An antibody against this DUF35 domain-containing protein faced a mixed surface of strands and loops, where nonpolar side chains lay among threonines, acidic residues and exposed backbone. The chemical problem was to cover the greasy parts while finding partners for the polar groups that would lose their water.

The target sequence was: MIPHRLQLDYNLAPGWLQPWVEALEAGSALARTCAACGKVSFVPLRTCTCGCAEGTWTPLPGTATLERRTEGADGSFALVTFDGADTSTVVRLESFPEEMNRGTIAAAKDGLPALVLRPLTQENTP

The starting Fv was: VH: QVQLVQSGAEVKKPGASVKVSCKASGYTFTDYIMHWVRQAPGQGLEWVGWINPSGGQAFYAQKFRGRVTMTRDTSISTAYMELSRLRSDDTAVYYCARTLSITPRSYTALDPWGRGTLVTVSS VL: QAVLTQPPSVSGAPGQRVTISCTGSSSNTGAGKKVHWYQQLPGTAPKLLIYENNKRPSGVPDRFSGSKSGTSASLAITGLQAEDEADYYCQSGGNYDTPNVFGGGTQLTVL

Backbone model:
Amino acid sequence: MIPHRLQLDYNLAPGWLQPWVEALEAGSALARTCAACGKVSFVPLRTCTCGCAEGTWTPLPGTATLERRTEGADGSFALVTFDGADTSTVVRLESFPEEMNRGTIAAAKDGLPALVLRPLTQENTP
Amino acid sequence: QVQLVQSGAEVKKPGASVKVSCKASGYTFTDYIMHWVRQAPGQGLEWVGWINPSGGQAFYAQKFRGRVTMTRDTSISTAYMELSRLRSDDTAVYYCARTLSITPRSYTALDPWGRGTLVTVSS
Amino acid sequence: QAVLTQPPSVSGAPGQRVTISCTGSSSNTGAGKKVHWYQQLPGTAPKLLIYENNKRPSGVPDRFSGSKSGTSASLAITGLQAEDEADYYCQSGGNYDTPNVFGGGTQLTVL
Repeated sequence: MIPHRLQLDYNLAPGWLQPWVEALEAGSALARTCAACGKVSFVPLRTCTCGCAEGTWTPLPGTATLERRTEGADGSFALVTFDGADTSTVVRLESFPEEMNRGTIAAAKDGLPALVLRPLTQENTP
Repeated sequence: QVQLVQSGAEVKKPGASVKVSCKASGYTFTDYIMHWVRQAPGQGLEWVGWINPSGGQAFYAQKFRGRVTMTRDTSISTAYMELSRLRSDDTAVYYCARTLSITPRSYTALDPWGRGTLVTVSS
Repeated sequence: QAVLTQPPSVSGAPGQRVTISCTGSSSNTGAGKKVHWYQQLPGTAPKLLIYENNKRPSGVPDRFSGSKSGTSASLAITGLQAEDEADYYCQSGGNYDTPNVFGGGTQLTVL
């Protein structure tokens, strides 16, 4: 018996997530604020944990605090809380020094959406 | 002591561009979001956008998208706002303002503010 | 676009209490939306007075207070002083097109 494989190629529209995907590609953090309870989720939730599906898009500054770091087979990751969000999410870390606990969202590489955090750039203080 | 020092007043003709600078001192420039807010003579405050100085990511109010560009130079702790294709109704004082703190909840509250830069657009 | 509605003017005598309202849509001042207040003295930049509905930054007297209920926010000034004569602006979130909005401003006159 020869295995059968059907391959379908089509463009997937992001649908309700389109603003988030576009923001992520541009290196911006776009959150969702629940219309009922006001919880700010990043990554955005279609249905809030309170059960409401209504909300508004809320741009965040894109800075975040690392809560917990972990090493995986495919690289470094962290649980982070973005400034302005009530939720935490997992991001890939890019070039993070071990002592650094603050970062900023990075623009997606190759036009594909990816949630990547880089360390905050430190300047010599005046 | 945290300070935001803005560039001097500018007079421009319609169709020109203006670039306003905001030099920050007294804090780590890349840790805080910088906002731009304008005020036309005798009018209220109008939000233009913000920039994240760490990565250079900016977000603009829809009214200004396509005409405004916000940049920064982290080596001199300076934020810039450039507004192109100026019209007479772009005449305003343009303020830079830093977020109050780096806490997650205060990214839109603004303190301190620069003294403002008057941009006058007239023929 | 989203607009925050403030009374154009309010007045009070020294020592009295005044309130300034700031009303928006649910997307501006509804659940999860924080309201900030600014004082602008003539010829000066705005100064942060109240943030996150009801918090005072260091150096702001406790006679200034803020509150929010539903889609309406309020700034209260007690013990009114001549130095309080200024313009007052509220600020809150909006939508993706204008994620930050200011109210139209309120001119406070001390009689």

All structures and effects here were computed, so a prediction rather than an experiment settled each comparison. H: and L: mark the binder's heavy and light chains, unprefixed residues belong to the target, and numbering runs sequentially along each chain. Each round began from the best design so far, called the template.

In round 1, introducing H:S54K and L:G32L was predicted to lower binding. H:S54, in CDR-H2, had rested against T104 and L120 and hydrogen-bonded to the T121 backbone, while L:G32, in CDR-L1, had only grazed T33 and G38. The variant could not be placed reliably on the target. Both replacements added bulk, so crowding was plausible, but neither could be blamed individually.

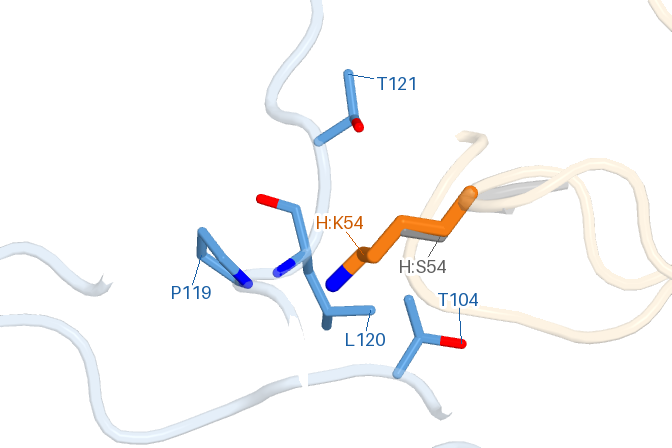
H:S54K is overlaid on the earlier pose near T104, L120 and T121, with the old side chain gray, the new one orange and target residues blue. Each close-up shows one of several predicted models, with close polar atoms joined by dashes; the text goes by what most predictions agree on, which may be fewer bonds.

In round 2, the L:G32D variant was predicted to bind less avidly than the template. No dependable pose showed what became of the faint contact with T33 and G38. Glycine fits spaces and backbone angles that other residues cannot, and since both a leucine variant and an aspartate variant had fallen short, this position may have had little room for a side chain.

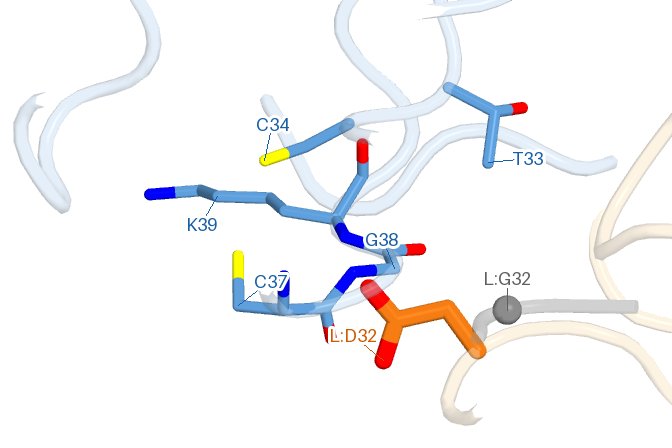
L:G32D is overlaid on the earlier pose beside target residues T33, C37 and G38.

Round 3 brought L:G93Q, which made the antibody a better predicted binder. The CDR-L3 glycine had made no lasting contact, whereas glutamine just reached T58. Elsewhere, H:Q57 gained a hydrogen bond to T104, H:P104 settled against G84, and L:A31 met C37. The H:N52 bond to T104 disappeared, as did the packing of H:T30 on T121 and H:W50 on P61. A longer polar side chain may have suited the threonine-bearing strand, although so faint a contact explained little alone. L:G93Q entered the template.

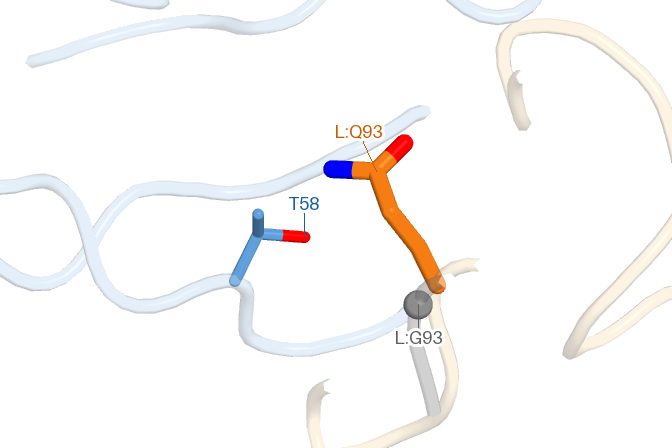
L:G93Q is shown with target residue T58.

In round 4, H:N52W with H:R105Y yielded a binder expected to grip far less firmly than the template. H:N52, in CDR-H2, had hydrogen-bonded to the P61 backbone, and H:R105, in CDR-H3, had formed a salt bridge with D86. The variant had no trustworthy pose. Tryptophan is much bulkier than asparagine and tyrosine lacks arginine's charge, so either replacement, or both, could have done the damage.

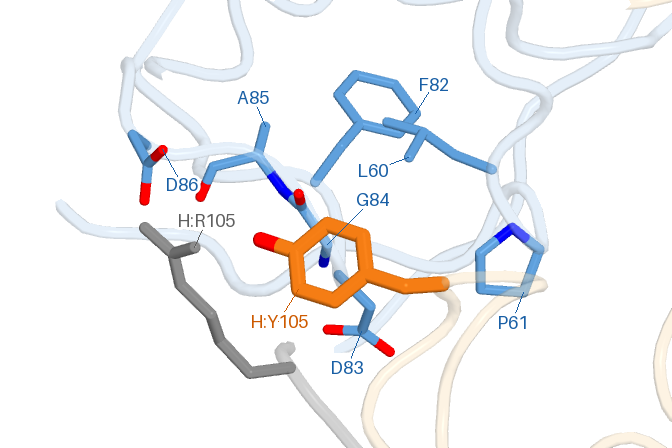
H:R105Y is overlaid on the earlier pose near target residues D83, G84 and D86.

Introducing L:P99S in round 5 sharply lowered predicted binding. This CDR-L3 proline had lain against the target's P59, and with serine the complex became uncertain. Proline supplies a compact nonpolar ring and restricts its own backbone, so the small polar substitute probably gave up both packing and loop rigidity.

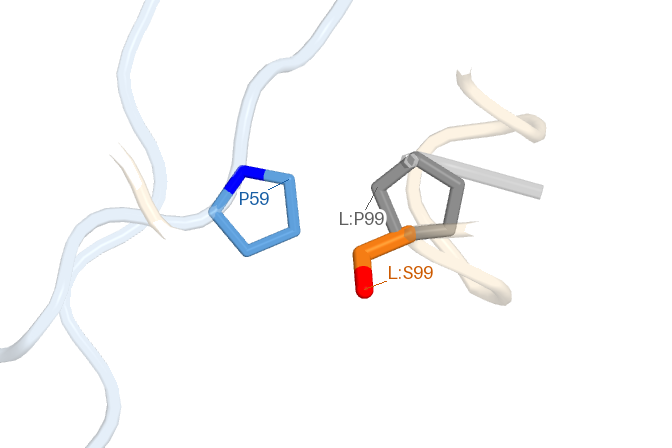
L:P99S is shown beside target residue P59.

In round 6, the variant carrying H:P104R and L:K33H was expected to bind more avidly than the template. In CDR-H3, H:P104 had touched D83 and G84 and shared a backbone hydrogen bond with G84. Arginine stayed against G84 and bonded to the A85 backbone. In CDR-L1, histidine kept the lysine's contact with T33 and hydrogen bond to T56, and added packing against A35 and T56.

The antibody also shifted: H:W50 regained P61, H:N52 bonded to T63, and L:A31 exchanged its C37 contact for a backbone bond with A35. Arginine plausibly suited the acidic loop, and histidine offered a flat face while still hydrogen-bonding, but their contributions could not be separated. Both were carried forward.

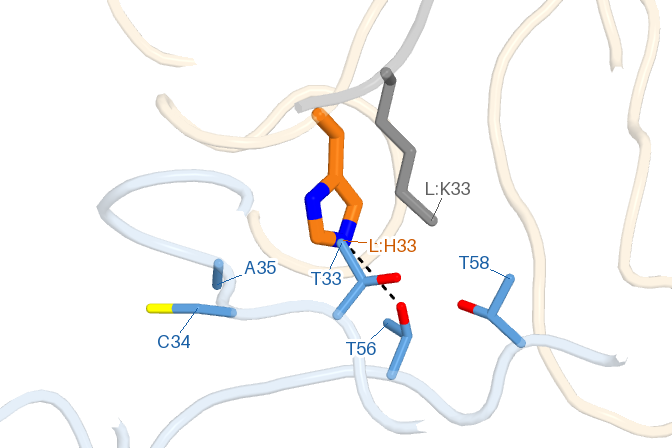
L:K33H is shown among target residues T33, A35 and T56.

Round 7 tested H:Q57Y, which made predicted binding far worse. The CDR-H2 glutamine had hydrogen-bonded to the backbones of both G27 and I105. Tyrosine merely leaned on S28, and the pose moved. The flexible amide had apparently bridged two stretches of target backbone in a way that a rigid phenol could not.

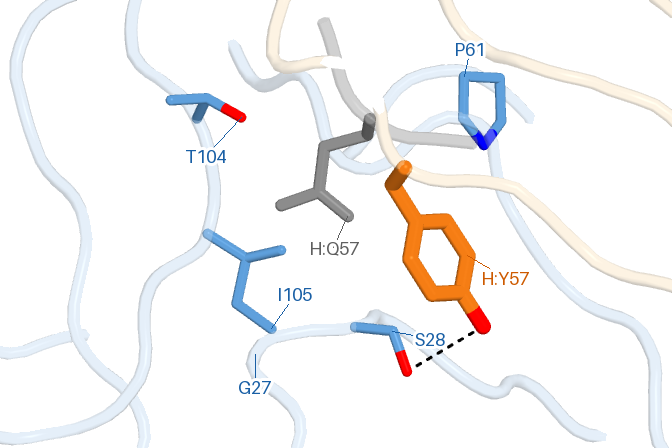
H:Q57Y is shown with target residues G27, S28 and I105.

In round 8, L:P99L yielded a binder modelled to grip less firmly than the template. Leucine still contacted P59, while H:F59 gained S28 and L:Y96 gained a backbone bond with W57. However, CDR-L1 lost its backbone bonds from L:A31 to A35 and from L:G32 to A35 and A36. Together with the serine result, this suggested that nonpolar contact was only part of the proline's job, and that its shape helped seat the light chain.

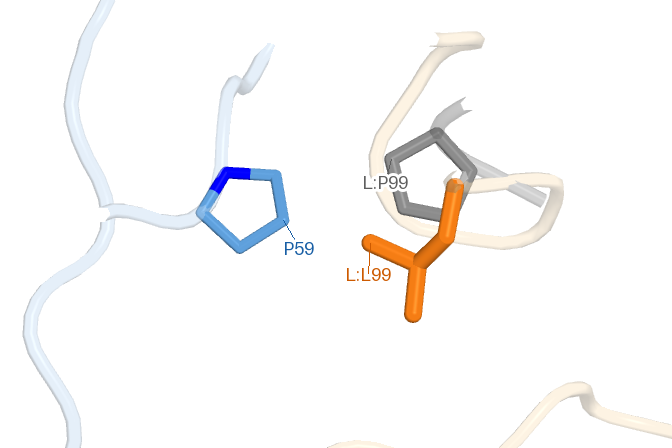
L:P99L is shown beside target residue P59.

Introducing H:I102F in round 9 raised predicted binding. Neither isoleucine nor phenylalanine at this CDR-H3 position touched the target consistently, so the contacts did not explain the gain. The ring might have supported the loop from within the antibody, but that was conjecture. The replacement joined the template.

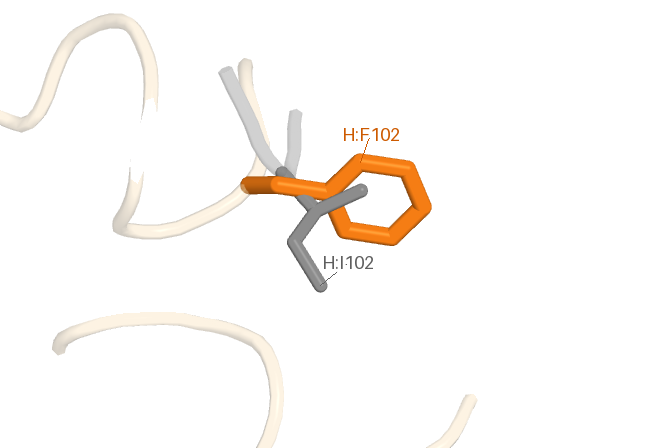
H:I102F is shown with no target residue near enough to draw.

In round 10, the L:N95M variant was predicted to bind far less avidly than the template. The CDR-L3 asparagine had sat against T56 and hydrogen-bonded to the W57 backbone, whereas methionine found no stable contact. The pose changed, and although L:H33 gained packing with T33, H:W50 and H:N52 lost theirs with P61, and L:A31 lost its backbone bond to A35. A long nonpolar side chain seemed poorly suited to this exposed strand backbone.

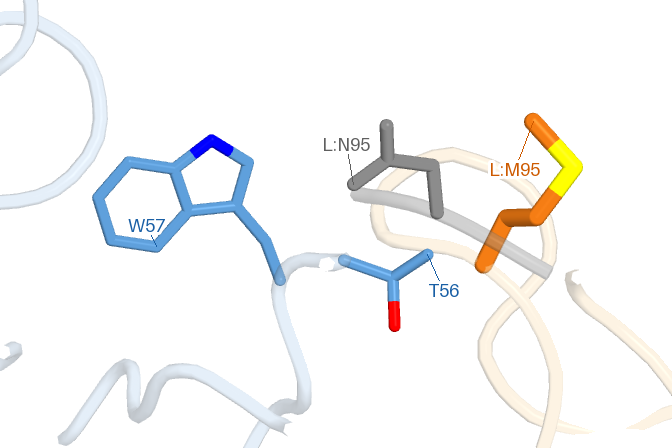
L:N95M is shown with target residues T56 and W57.

Round 11 tested H:I33F, which made the antibody a much poorer predicted binder. The CDR-H1 isoleucine had rested on P61, and the phenylalanine variant gave no reliable placement. With H:W50 and H:N52 already gathered around that proline, there may have been no room for an aromatic ring, even though it kept the position hydrophobic.

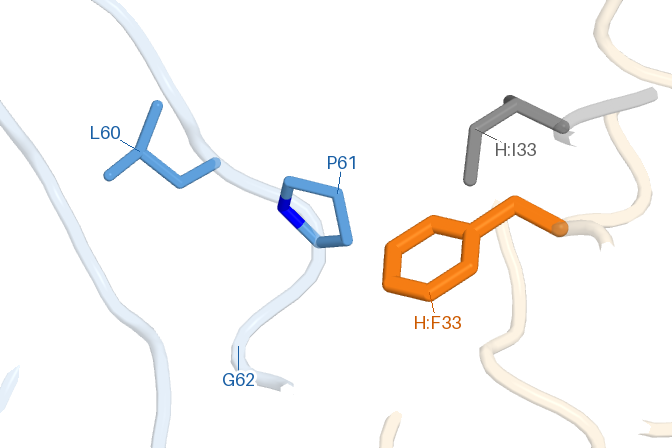
H:I33F is shown near target residues L60, P61 and G62.

In round 12, H:S106P yielded a binder computed to grip more firmly than the template. The CDR-H3 serine had made no persistent contact, but proline packed against P61. L:Y96 also gained contact with W57, while L:H33 lost its hydrogen bond to T56. The compact ring probably added nonpolar coverage of P61 and may have stiffened the loop. It was kept.

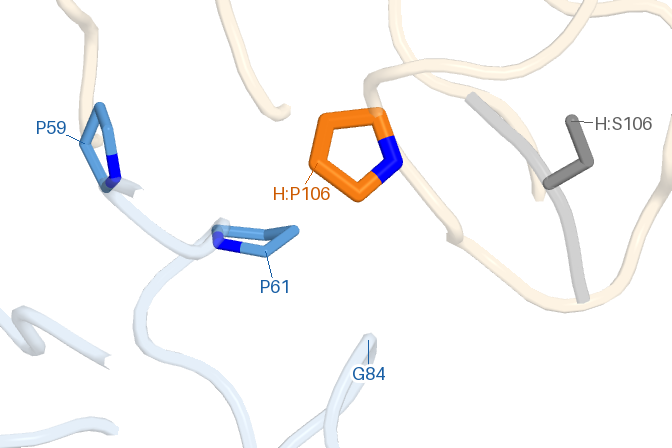
H:S106P is shown near target residues P59, P61 and G84, with the old binder overlaid on the new pose.

Introducing L:A31V and L:N95T in round 13 left predicted binding about the same. In CDR-L1, valine brushed A35 and A36 as alanine had. In CDR-L3, threonine grazed W57, which was all that asparagine did in this template. Unlike methionine, threonine is short and polar, which may have made it tolerable, although the paired replacements could have offset each other. Neither was kept.

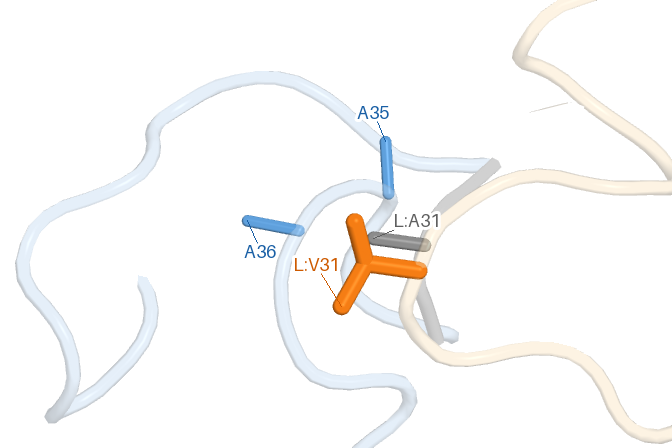
L:A31V is shown beside target residues A35 and A36.

In round 14, the L:Y96L variant was expected to bind about as well as the template. The CDR-L3 tyrosine had covered the target's L30 and W57, and leucine covered both while also reaching P59. This patch apparently needed nonpolar surface more than an aromatic ring or hydroxyl. The template retained tyrosine.

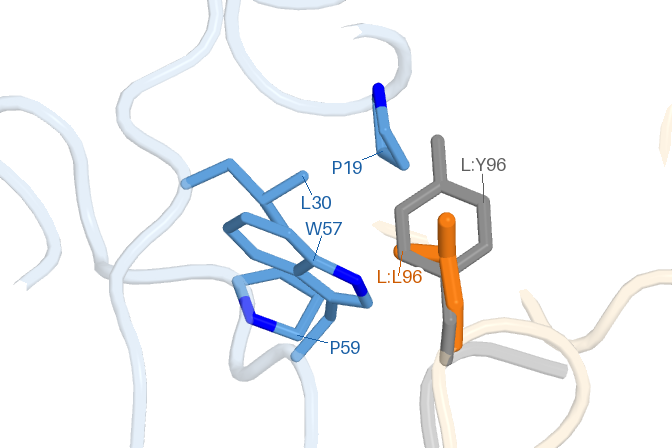
L:Y96L is shown with target residues L30, W57 and P59.

The best design overall was the template from round 12, combining L:G93Q, H:P104R, L:K33H, H:I102F and H:S106P. It was predicted to bind far better than the start, with a confidently modelled interface.

Its sequence was: VH: QVQLVQSGAEVKKPGASVKVSCKASGYTFTDYIMHWVRQAPGQGLEWVGWINPSGGQAFYAQKFRGRVTMTRDTSISTAYMELSRLRSDDTAVYYCARTLSFTRRPYTALDPWGRGTLVTVSS VL: QAVLTQPPSVSGAPGQRVTISCTGSSSNTGAGHKVHWYQQLPGTAPKLLIYENNKRPSGVPDRFSGSKSGTSASLAITGLQAEDEADYYCQSQGNYDTPNVFGGGTQLTVL

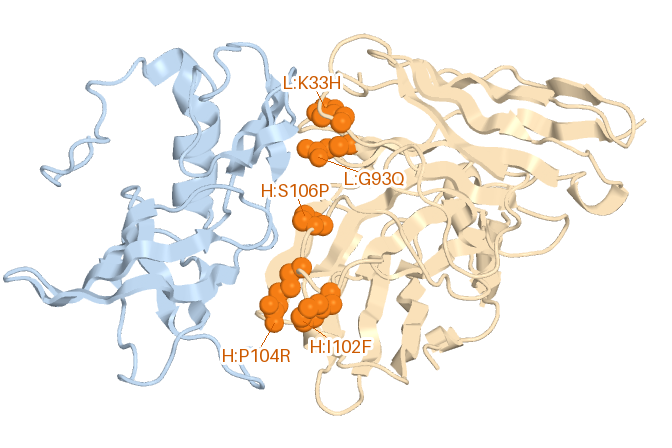
The whole final complex is shown with the target pale blue, the binder pale orange and side chains that differ from the start as orange spheres.

The predictions favored close nonpolar packing around the target's P59, L60 and P61. H:I33, H:W50 and H:P106 covered P61, while H:F59, H:Y107 and L:P99 covered P59. Shape appeared to matter here, with isoleucine preferred over phenylalanine at H:33 and proline over both serine and leucine at L:99. Nearby, L:96 accepted tyrosine or leucine, and phenylalanine was preferred at H:102 without steady target contact.

Around that core, the favored design paired with target backbone through H:N52 at P61, H:Q57 at G27, H:Y107 at P59 and L:G32 at A36, while L:Q93 hydrogen-bonded to T33 and T58. Arginines faced the acidic loop, H:R105 bridging to D86 and H:R104 to D83, although H:R104 also lay near the like-charged R102. The predictions argued against tyrosine in place of the amide at H:57, a long nonpolar side chain at L:95 and replacing the glycine at L:32. Less certainly, because those replacements came in pairs, they favored keeping H:52 and H:54 small and polar and H:105 positively charged.